The target is a Holliday junction resolvase from the TACK group.

Target sequence: MGQTPYRRGRGREYYALRILRSEGWMCCRSAASHSPVDIFAGKDGEVLLVQVKGEKGRMGRGELQRFLSWVEAFNARGEIWYFTRKGVRRVDVGGSRRSEGRGDPREGSAVRF

Starting minibinder: SQEEKDEIMKTIQKIVDSIDVSDPEEQGDGPFLIELYEDLEEGRPVSEKSLKIFASIAKEFEAKQ

Modelled complex:
């Protein structure tokens, strides 16, 4: 029974789940070791897919494209969360559907949609 | 030492579990502590500055108990 949710790099995912749940998402970790998605989340008919990265983590172009293919397949929003010494930086990287930002068009997270 | 690492990691878990993640002012410590935990678990070097920050966080945590 010894493993805590923090061991083997799972601490970031655990903390991200707590944040998402505090925001009202129903969410869980992906069990698949081949999946580019770390967390699946749902709220009010919206699907959010999350990949978490550490401070030293990088997002390669191929890795991003694989993640975005899952976002598209789920008709979801996609975010990359970077855990840093100063906090969690949440980066919106795409979405097949995003309620319109009614302000400046530049203010949209993903220019694609 | 390994015993010191284990004690720090155990303390990190206690502190992180106590954080109210809905409170923006408290969230900042969580990511820092998690990254420190990962460095310790992976055997990566940890700066003296990071250890001083941890000690300050731990002292505040103990004062609230």
């Amino acid at each position: 029974m010894g493993q805590t949710p923090y061991r083997r790099g799972r601490g970031r995912e655990y903390y991200a789940l707590r944040i998402l749940r505090s925001e009202g998402w129903m969410c869980c970790r992906s069990a698949a070791s081949h999946s580019p998605v770390d967390i699946f989340a749902g709220k009010d008919g919206e699907v959010l897919l999350v990949q978490v990265k550490g401070e030293k983590g990088r997002m390669g172009r191929g890795e991003l494209q694989r993640f975005l293919s899952w976002v598209e397949a789920f008709n979801a929003r996609g975010e990359i969360w970077y855990f840093t010494r100063k906090g969690v930086r949440r980066v919106d990287v795409g979405g097949s559907r995003r309620s319109e930002g009614r302000g400046d068009p530049r203010e949209g997270s993903a220019v694609r949609f | 030492s390994q015993e010191e690492k284990d004690e720090i990691m155990k303390t990190i878990q206690k502190i992180v579990d106590s954080i109210d993640v809905s409170d923006p002012e408290e969230q900042g410590d969580g990511p820092f502590l998690i990254e420190l935990y990962e460095d310790l678990e992976e055997g990566r070097p940890v700066s003296e500055k990071s250890l001083k920050i941890f000690a300050s966080i731990a002292k505040e945590f103990e004062a609230k108990q």

All structures and binding outcomes described here are computed predictions, not measurements.

Q: With the starting design as the parent, what does E35F in the binder's second helix do?

A: The mutant scores far below the parent. Glu35 forms a salt bridge with target Arg12 and a hydrogen bond to the backbone of target Glu55. Phenylalanine makes neither, lying instead against the target's Gly54, Glu55, Phe83, Thr84 and Arg85. Binder Glu38 takes over the salt bridge, but binder Pro31 and Ile34 lose some packing. The site seems to suit a carboxylate better than a bulky ring.

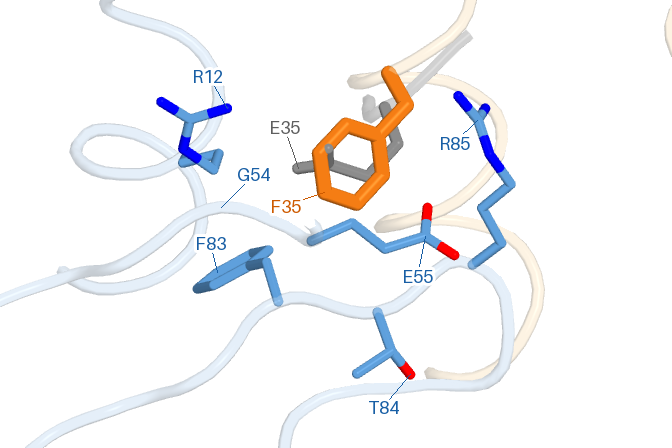
E35F, with the old side chain in gray, the new one in orange, and target Arg12, Gly54, Glu55, Phe83, Thr84 and Arg85 in blue. The close-ups each come from a single predicted structure, whose polar contacts are dashed; a bond that most other predictions lack is treated as absent in the text.

Q: How does I53T, in the third helix, compare?

A: It outperforms the parent in silico and becomes the new parent. Neither isoleucine nor the smaller, more polar threonine keeps a consistent contact with the target, so the contacts do not explain the gain.

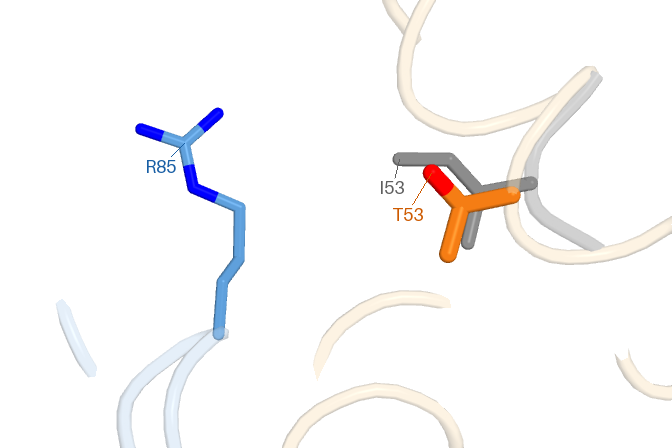
I53T, shown with target Arg85.

Q: What happens with Q27R, in the second helix?

A: The mutant scores level with the parent and is not kept. Both residues touch target Ile19 and form a backbone hydrogen bond with target Tyr15, although arginine gives up the packing against that tyrosine. A bond made through the backbone can survive a change of side chain, which may explain the tolerance.

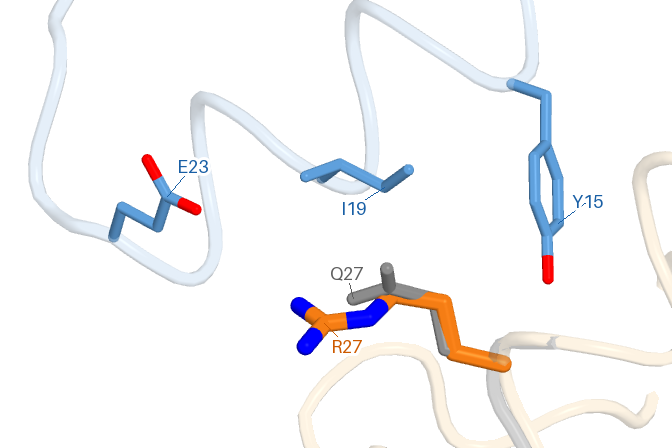
Q27R, with target Tyr15, Ile19 and Glu23.

Q: What is the effect of E38N, farther along that helix?

A: This mutant scores above the parent, and E38N is carried forward with I53T. Glu38 rests against target Gly9 and Arg12 and hydrogen bonds to the Gly9 backbone, whereas the shorter, neutral asparagine only grazes these residues and target Tyr6. Binder Arg44 also no longer sits close to target Lys56. Relief of that repulsion may contribute, but the contacts offer no firm explanation.

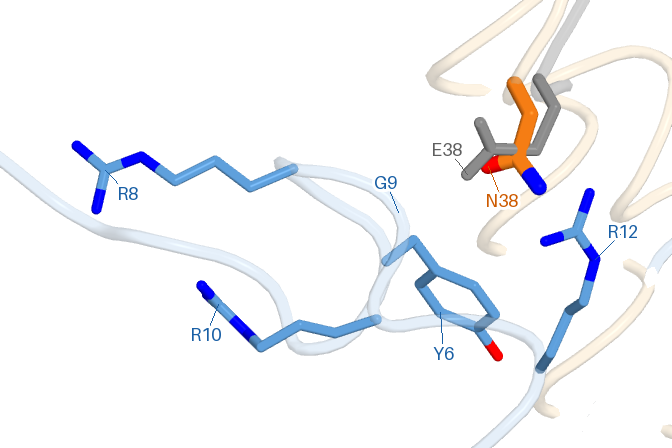
E38N, with target Tyr6, Arg8, Gly9, Arg10 and Arg12.

Q: How does Q13K/I19V, in the first helix and the following loop, fare?

A: It underperforms the parent in silico. Lys13 still touches target Tyr6 but loses the hydrogen bond and packing that Gln13 has with target Thr4. Val19, though smaller than isoleucine, keeps the contact with target Tyr15 and the backbone hydrogen bond to target Arg18. The visible loss is at position 13, but either mutation could be responsible.

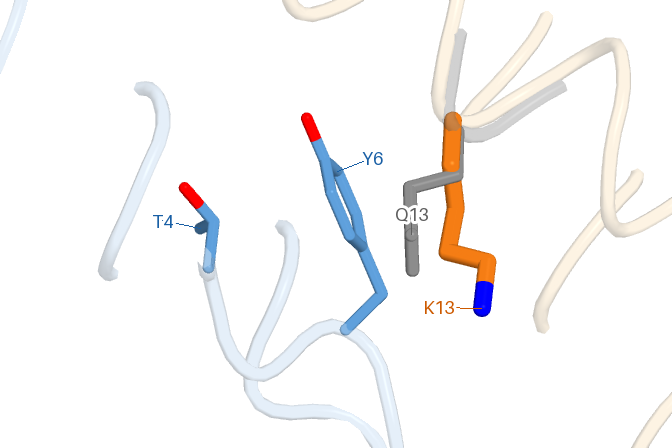
Q13K, with target Thr4 and Tyr6.

Q: What does I19A do on its own?

A: The design scores far below the parent. Alanine retains the backbone hydrogen bond to target Arg18 but does not reach target Tyr15, and binder Gln27 loses its backbone hydrogen bond to that tyrosine too. A larger aliphatic side chain here probably both covers the ring and steadies the neighboring part of the binder.

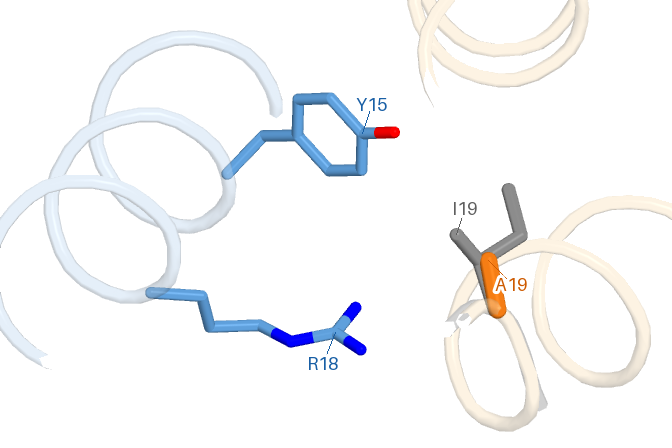
I19A, with target Tyr15 and Arg18.

Q: What follows from P31F, in the second helix?

A: Mutant and parent score about the same, so proline stays. Pro31 lies against the target's Tyr15, Phe83, Gly87 and Val88. Phenylalanine keeps these partners and adds target Ile19, while binder Glu35 gains contact with target Thr84 and Arg85. This largely nonpolar patch apparently has room for a ring, but the extra contact brings no predicted benefit.

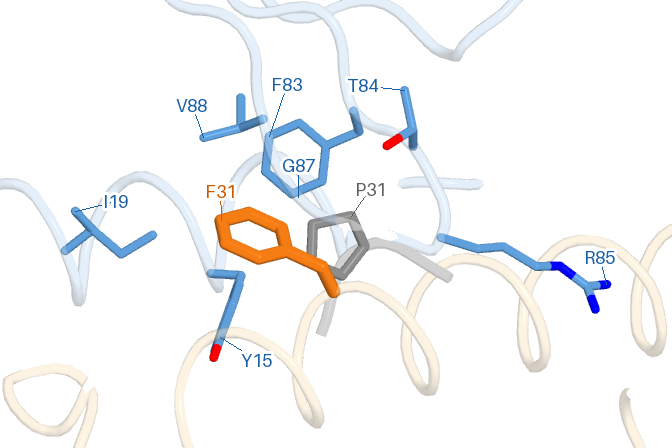
P31F, with target residues including Tyr15, Ile19, Phe83, Gly87 and Val88.

Q: And P31R, at the same position?

A: It underperforms the parent in silico by a wide margin. Arginine gains a hydrogen bond to the backbone of target Thr84 but leaves target Tyr15, and binder Phe32 loses contact with target Arg85. A long, positive side chain is probably a poor match for a nonpolar patch bordered by an arginine.

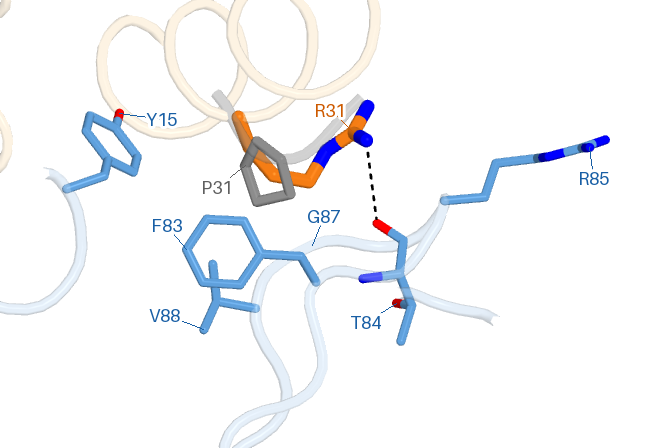
P31R, with target Tyr15, Phe83, Thr84, Arg85, Gly87 and Val88.

Q: How does the second-helix pair P31K/E41A perform?

A: The mutant scores far below the parent. It cannot be placed reliably on the target, so its contacts are unknown. The mutations replace the proline on the nonpolar patch and the glutamate that touches target Arg7 and hydrogen bonds to the Arg8 backbone. Given P31R, the positive charge at position 31 is a plausible cause, though E41A may share the blame.

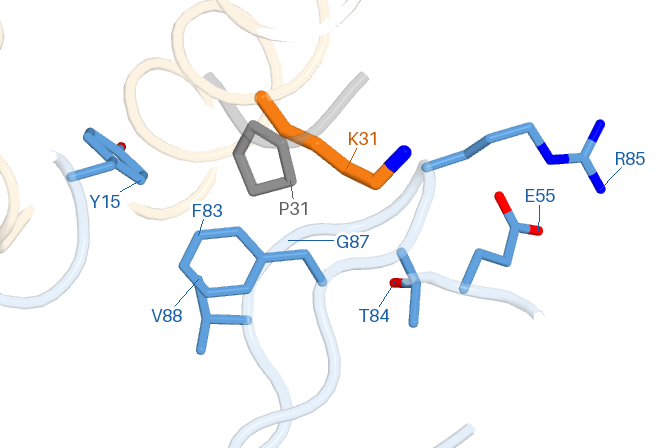
P31K, with target residues including Tyr15, Phe83, Arg85 and Val88.

Q: What about V21R, in the loop after the first helix?

A: It falls far below the parent in silico. Val21 nestles against the target's Tyr15, Arg18 and Ile19, while the mutant has no dependable predicted binding arrangement. Arginine would put a long, positive side chain beside target Arg18, so both repulsion and lost hydrophobic packing may be involved.

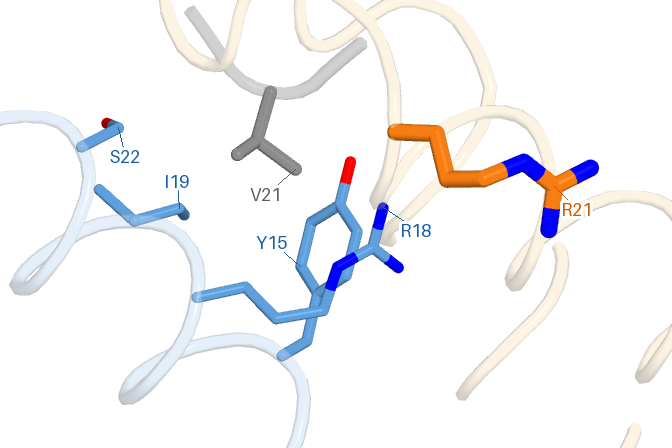
V21R laid onto the parent's pose, with target Tyr15, Arg18, Ile19 and Ser22.

Q: What does V16E/E41F, spanning the first two helices, do?

A: The pair heavily underperforms the parent in silico. Glu16 keeps the backbone hydrogen bond to target Arg18 but loses valine's packing against target Tyr6 and Tyr15. Nearby, binder Gln13 lets go of target Thr4, and binder Asp17 loses a hydrogen bond to target Tyr6. Phe41 still touches target Arg7 but cannot bond to the Arg8 backbone. A charge between the two tyrosines may unsettle the first helix, although this mutant does not isolate that effect.

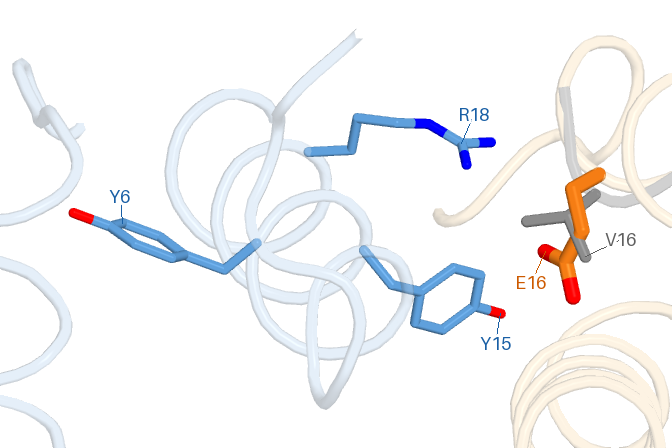
V16E, with target Tyr6, Tyr15 and Arg18.

Q: How does the loop mutation S22R compare?

A: It scores on a par with the parent and is not adopted. Serine and arginine alike only brush the target's own Ser22, and binder Gln13 loses its packing against target Thr4 without evident cost. The position seems peripheral enough to accept a large, charged residue.

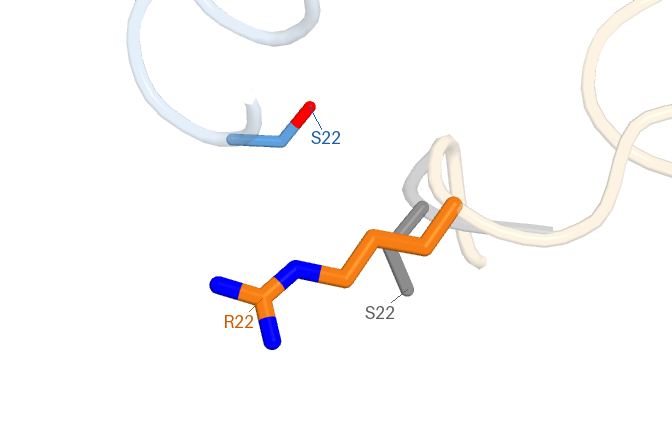
S22R on the binder, with the target's Ser22.

Q: What happens with I19L/K49Q?

A: The mutant roughly matches the parent in silico, and neither mutation is kept. Like isoleucine, binder Leu19 lies against target Tyr15 and forms a backbone hydrogen bond to target Arg18. Position 49, in the third helix, has no lasting target contact with either residue. Alongside I19A, this suggests that aliphatic bulk at position 19 matters more than its exact branching.

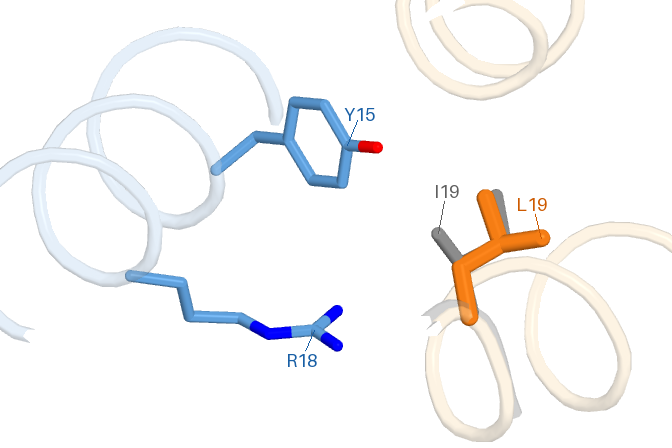
I19L, with target Tyr15 and Arg18.

Q: Where does Q27Y leave the design?

A: It scores below the parent. Tyrosine retains glutamine's backbone hydrogen bond to target Tyr15 and its contact with target Ile19, and adds packing against target Tyr15 and Val88. These contacts do not account for the drop, a reminder that touching more of the target need not improve a prediction.

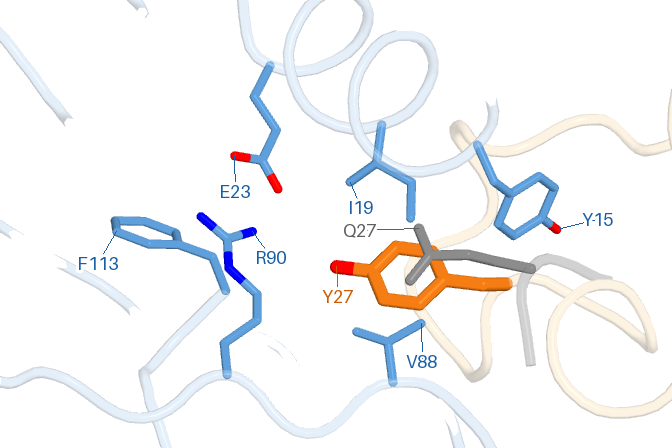
Q27Y, with target residues including Tyr15, Ile19 and Val88.

Q: What is the effect of V21A?

A: The mutant scores far below the parent. Alanine still touches target Arg18 and Ile19, but without valine's two methyl groups it no longer reaches target Tyr15. As with I19A, shortening a loop side chain removes packing on this ring, which suggests that covering it is important.

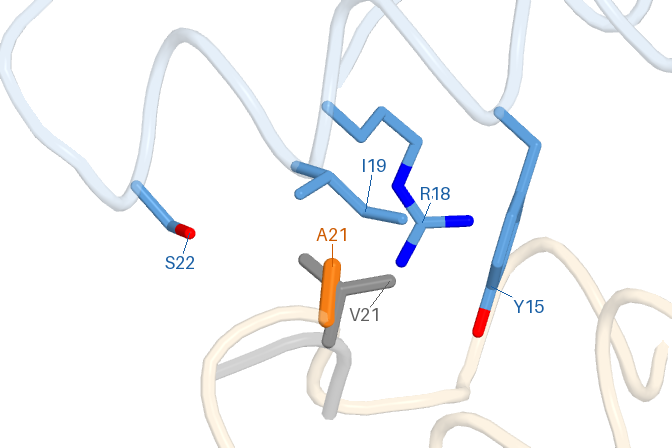
V21A, with target Tyr15, Arg18, Ile19 and Ser22.

Q: And V21E, at that same loop position?

A: It greatly underperforms the parent in silico. Glutamate forms a salt bridge with target Arg18 but loses contact with target Tyr15 and Ile19. The charge pair apparently cannot make up for that packing. With arginine, alanine and glutamate all faring badly, the site seems to call for a nonpolar side chain of about valine's size.

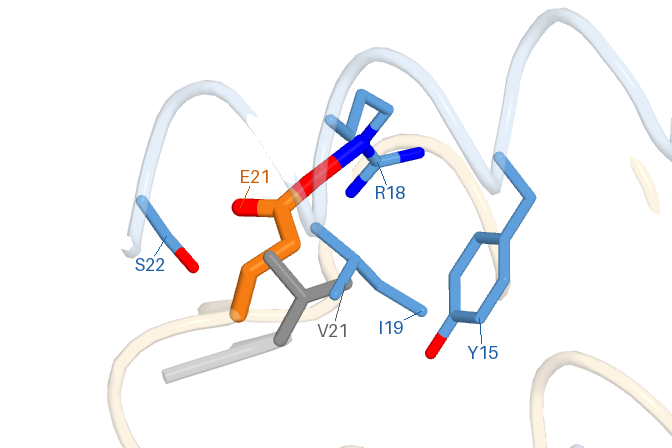
V21E, with target Tyr15, Arg18, Ile19 and Ser22.

Q: How does E41T, near the end of the second helix, fare?

A: It scores about even with the parent, so Glu41 stays. Threonine gives up the contact with target Arg7 and the hydrogen bond to the Arg8 backbone. Binder Tyr37 now touches Arg7, perhaps compensating, while binder Asp17 loses a hydrogen bond to target Tyr14. Glu41's contacts appear dispensable, which points toward P31K and V16E in the earlier double mutants without proving them responsible.

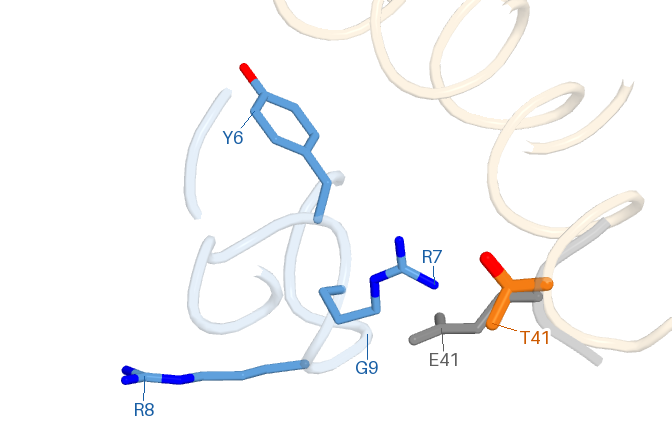
E41T, with target Tyr6, Arg7, Arg8 and Gly9.

Q: What comes of F32I/Y37F, both in the second helix?

A: There is no real change in silico, and the parent is retained. Ile32 rests against target Arg85 as phenylalanine does. Phe37 keeps tyrosine's contact with target Tyr6 and adds target Arg7. Both positions seem to supply mainly nonpolar surface, which the replacements also provide.

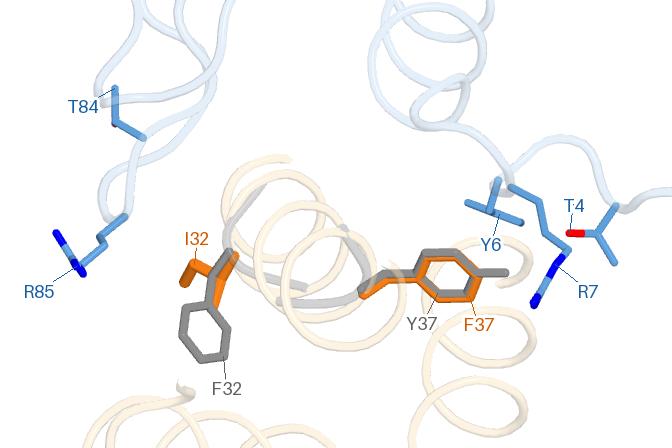
F32I/Y37F, with target Thr4, Tyr6, Arg7, Thr84 and Arg85.

Q: How does Q13E/P31A compare?

A: The mutant outperforms the parent in silico, and both mutations are kept. Glu13 preserves glutamine's hydrogen bond to target Thr4 and its packing on Thr4 and Tyr6. Ala31 touches only target Gly87, giving up proline's contacts with target Tyr15, Phe83 and Val88. A negative charge may suit the target's arginine-rich amino-terminal region, and alanine generally favors a helix, but the contacts do not explain the gain and neither mutation can be credited alone.

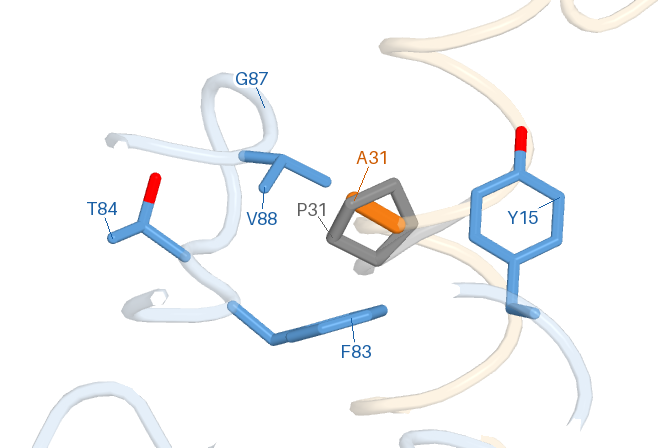
P31A, with target Tyr15, Phe83, Thr84, Gly87 and Val88.

The best design overall carries Q13E/P31A/E38N/I53T. It scores far above the starting design, and its interface is predicted with confidence.

Its sequence: SQEEKDEIMKTIEKIVDSIDVSDPEEQGDGAFLIELYNDLEEGRPVSEKSLKTFASIAKEFEAKQ

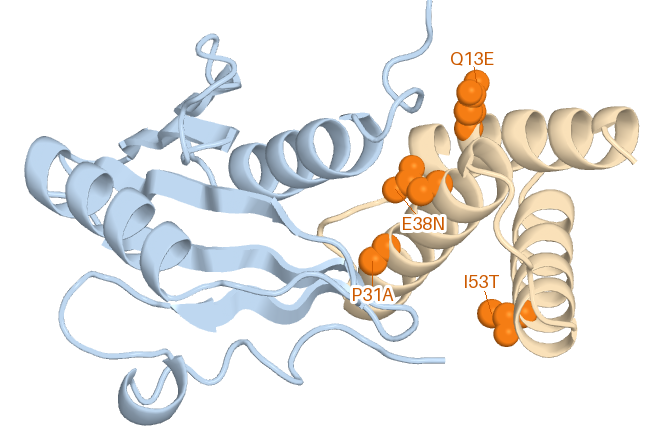
The whole final complex, with the target in pale blue, the binder in pale orange and the side chains of Q13E/P31A/E38N/I53T as orange spheres.

The predictions favor a binder that covers target Tyr6 and Tyr15 with nonpolar side chains. Binder Val16 touches both rings, binder Ile19, Val21 and Ile34 gather around Tyr15, and the backbone at positions 16 and 19 hydrogen bonds to target Arg18. Valine is favored at 21 and probably at 16, with isoleucine or leucine at 19. Binder positions 32 and 37 rest on target Arg85 and Tyr6, respectively, and accept the hydrophobic replacements tried.

Among the binder's polar residues, the predictions favor Glu35 paired with target Arg12, asparagine over glutamate at 38, and a residue at 13 that can hydrogen bond to target Thr4. Position 31 suits a nonpolar residue, whether proline, phenylalanine or, together with Glu13, alanine. Threonine is preferred to isoleucine at 53 despite making no consistent target contact, while binder positions 22 and 41 show some latitude.

The changes to avoid, by these predictions, are alanine at binder position 19 or 21, either charge at 21, a positive charge at 31, probably a negative charge at 16, and the aromatic replacements tried at 27 and 35.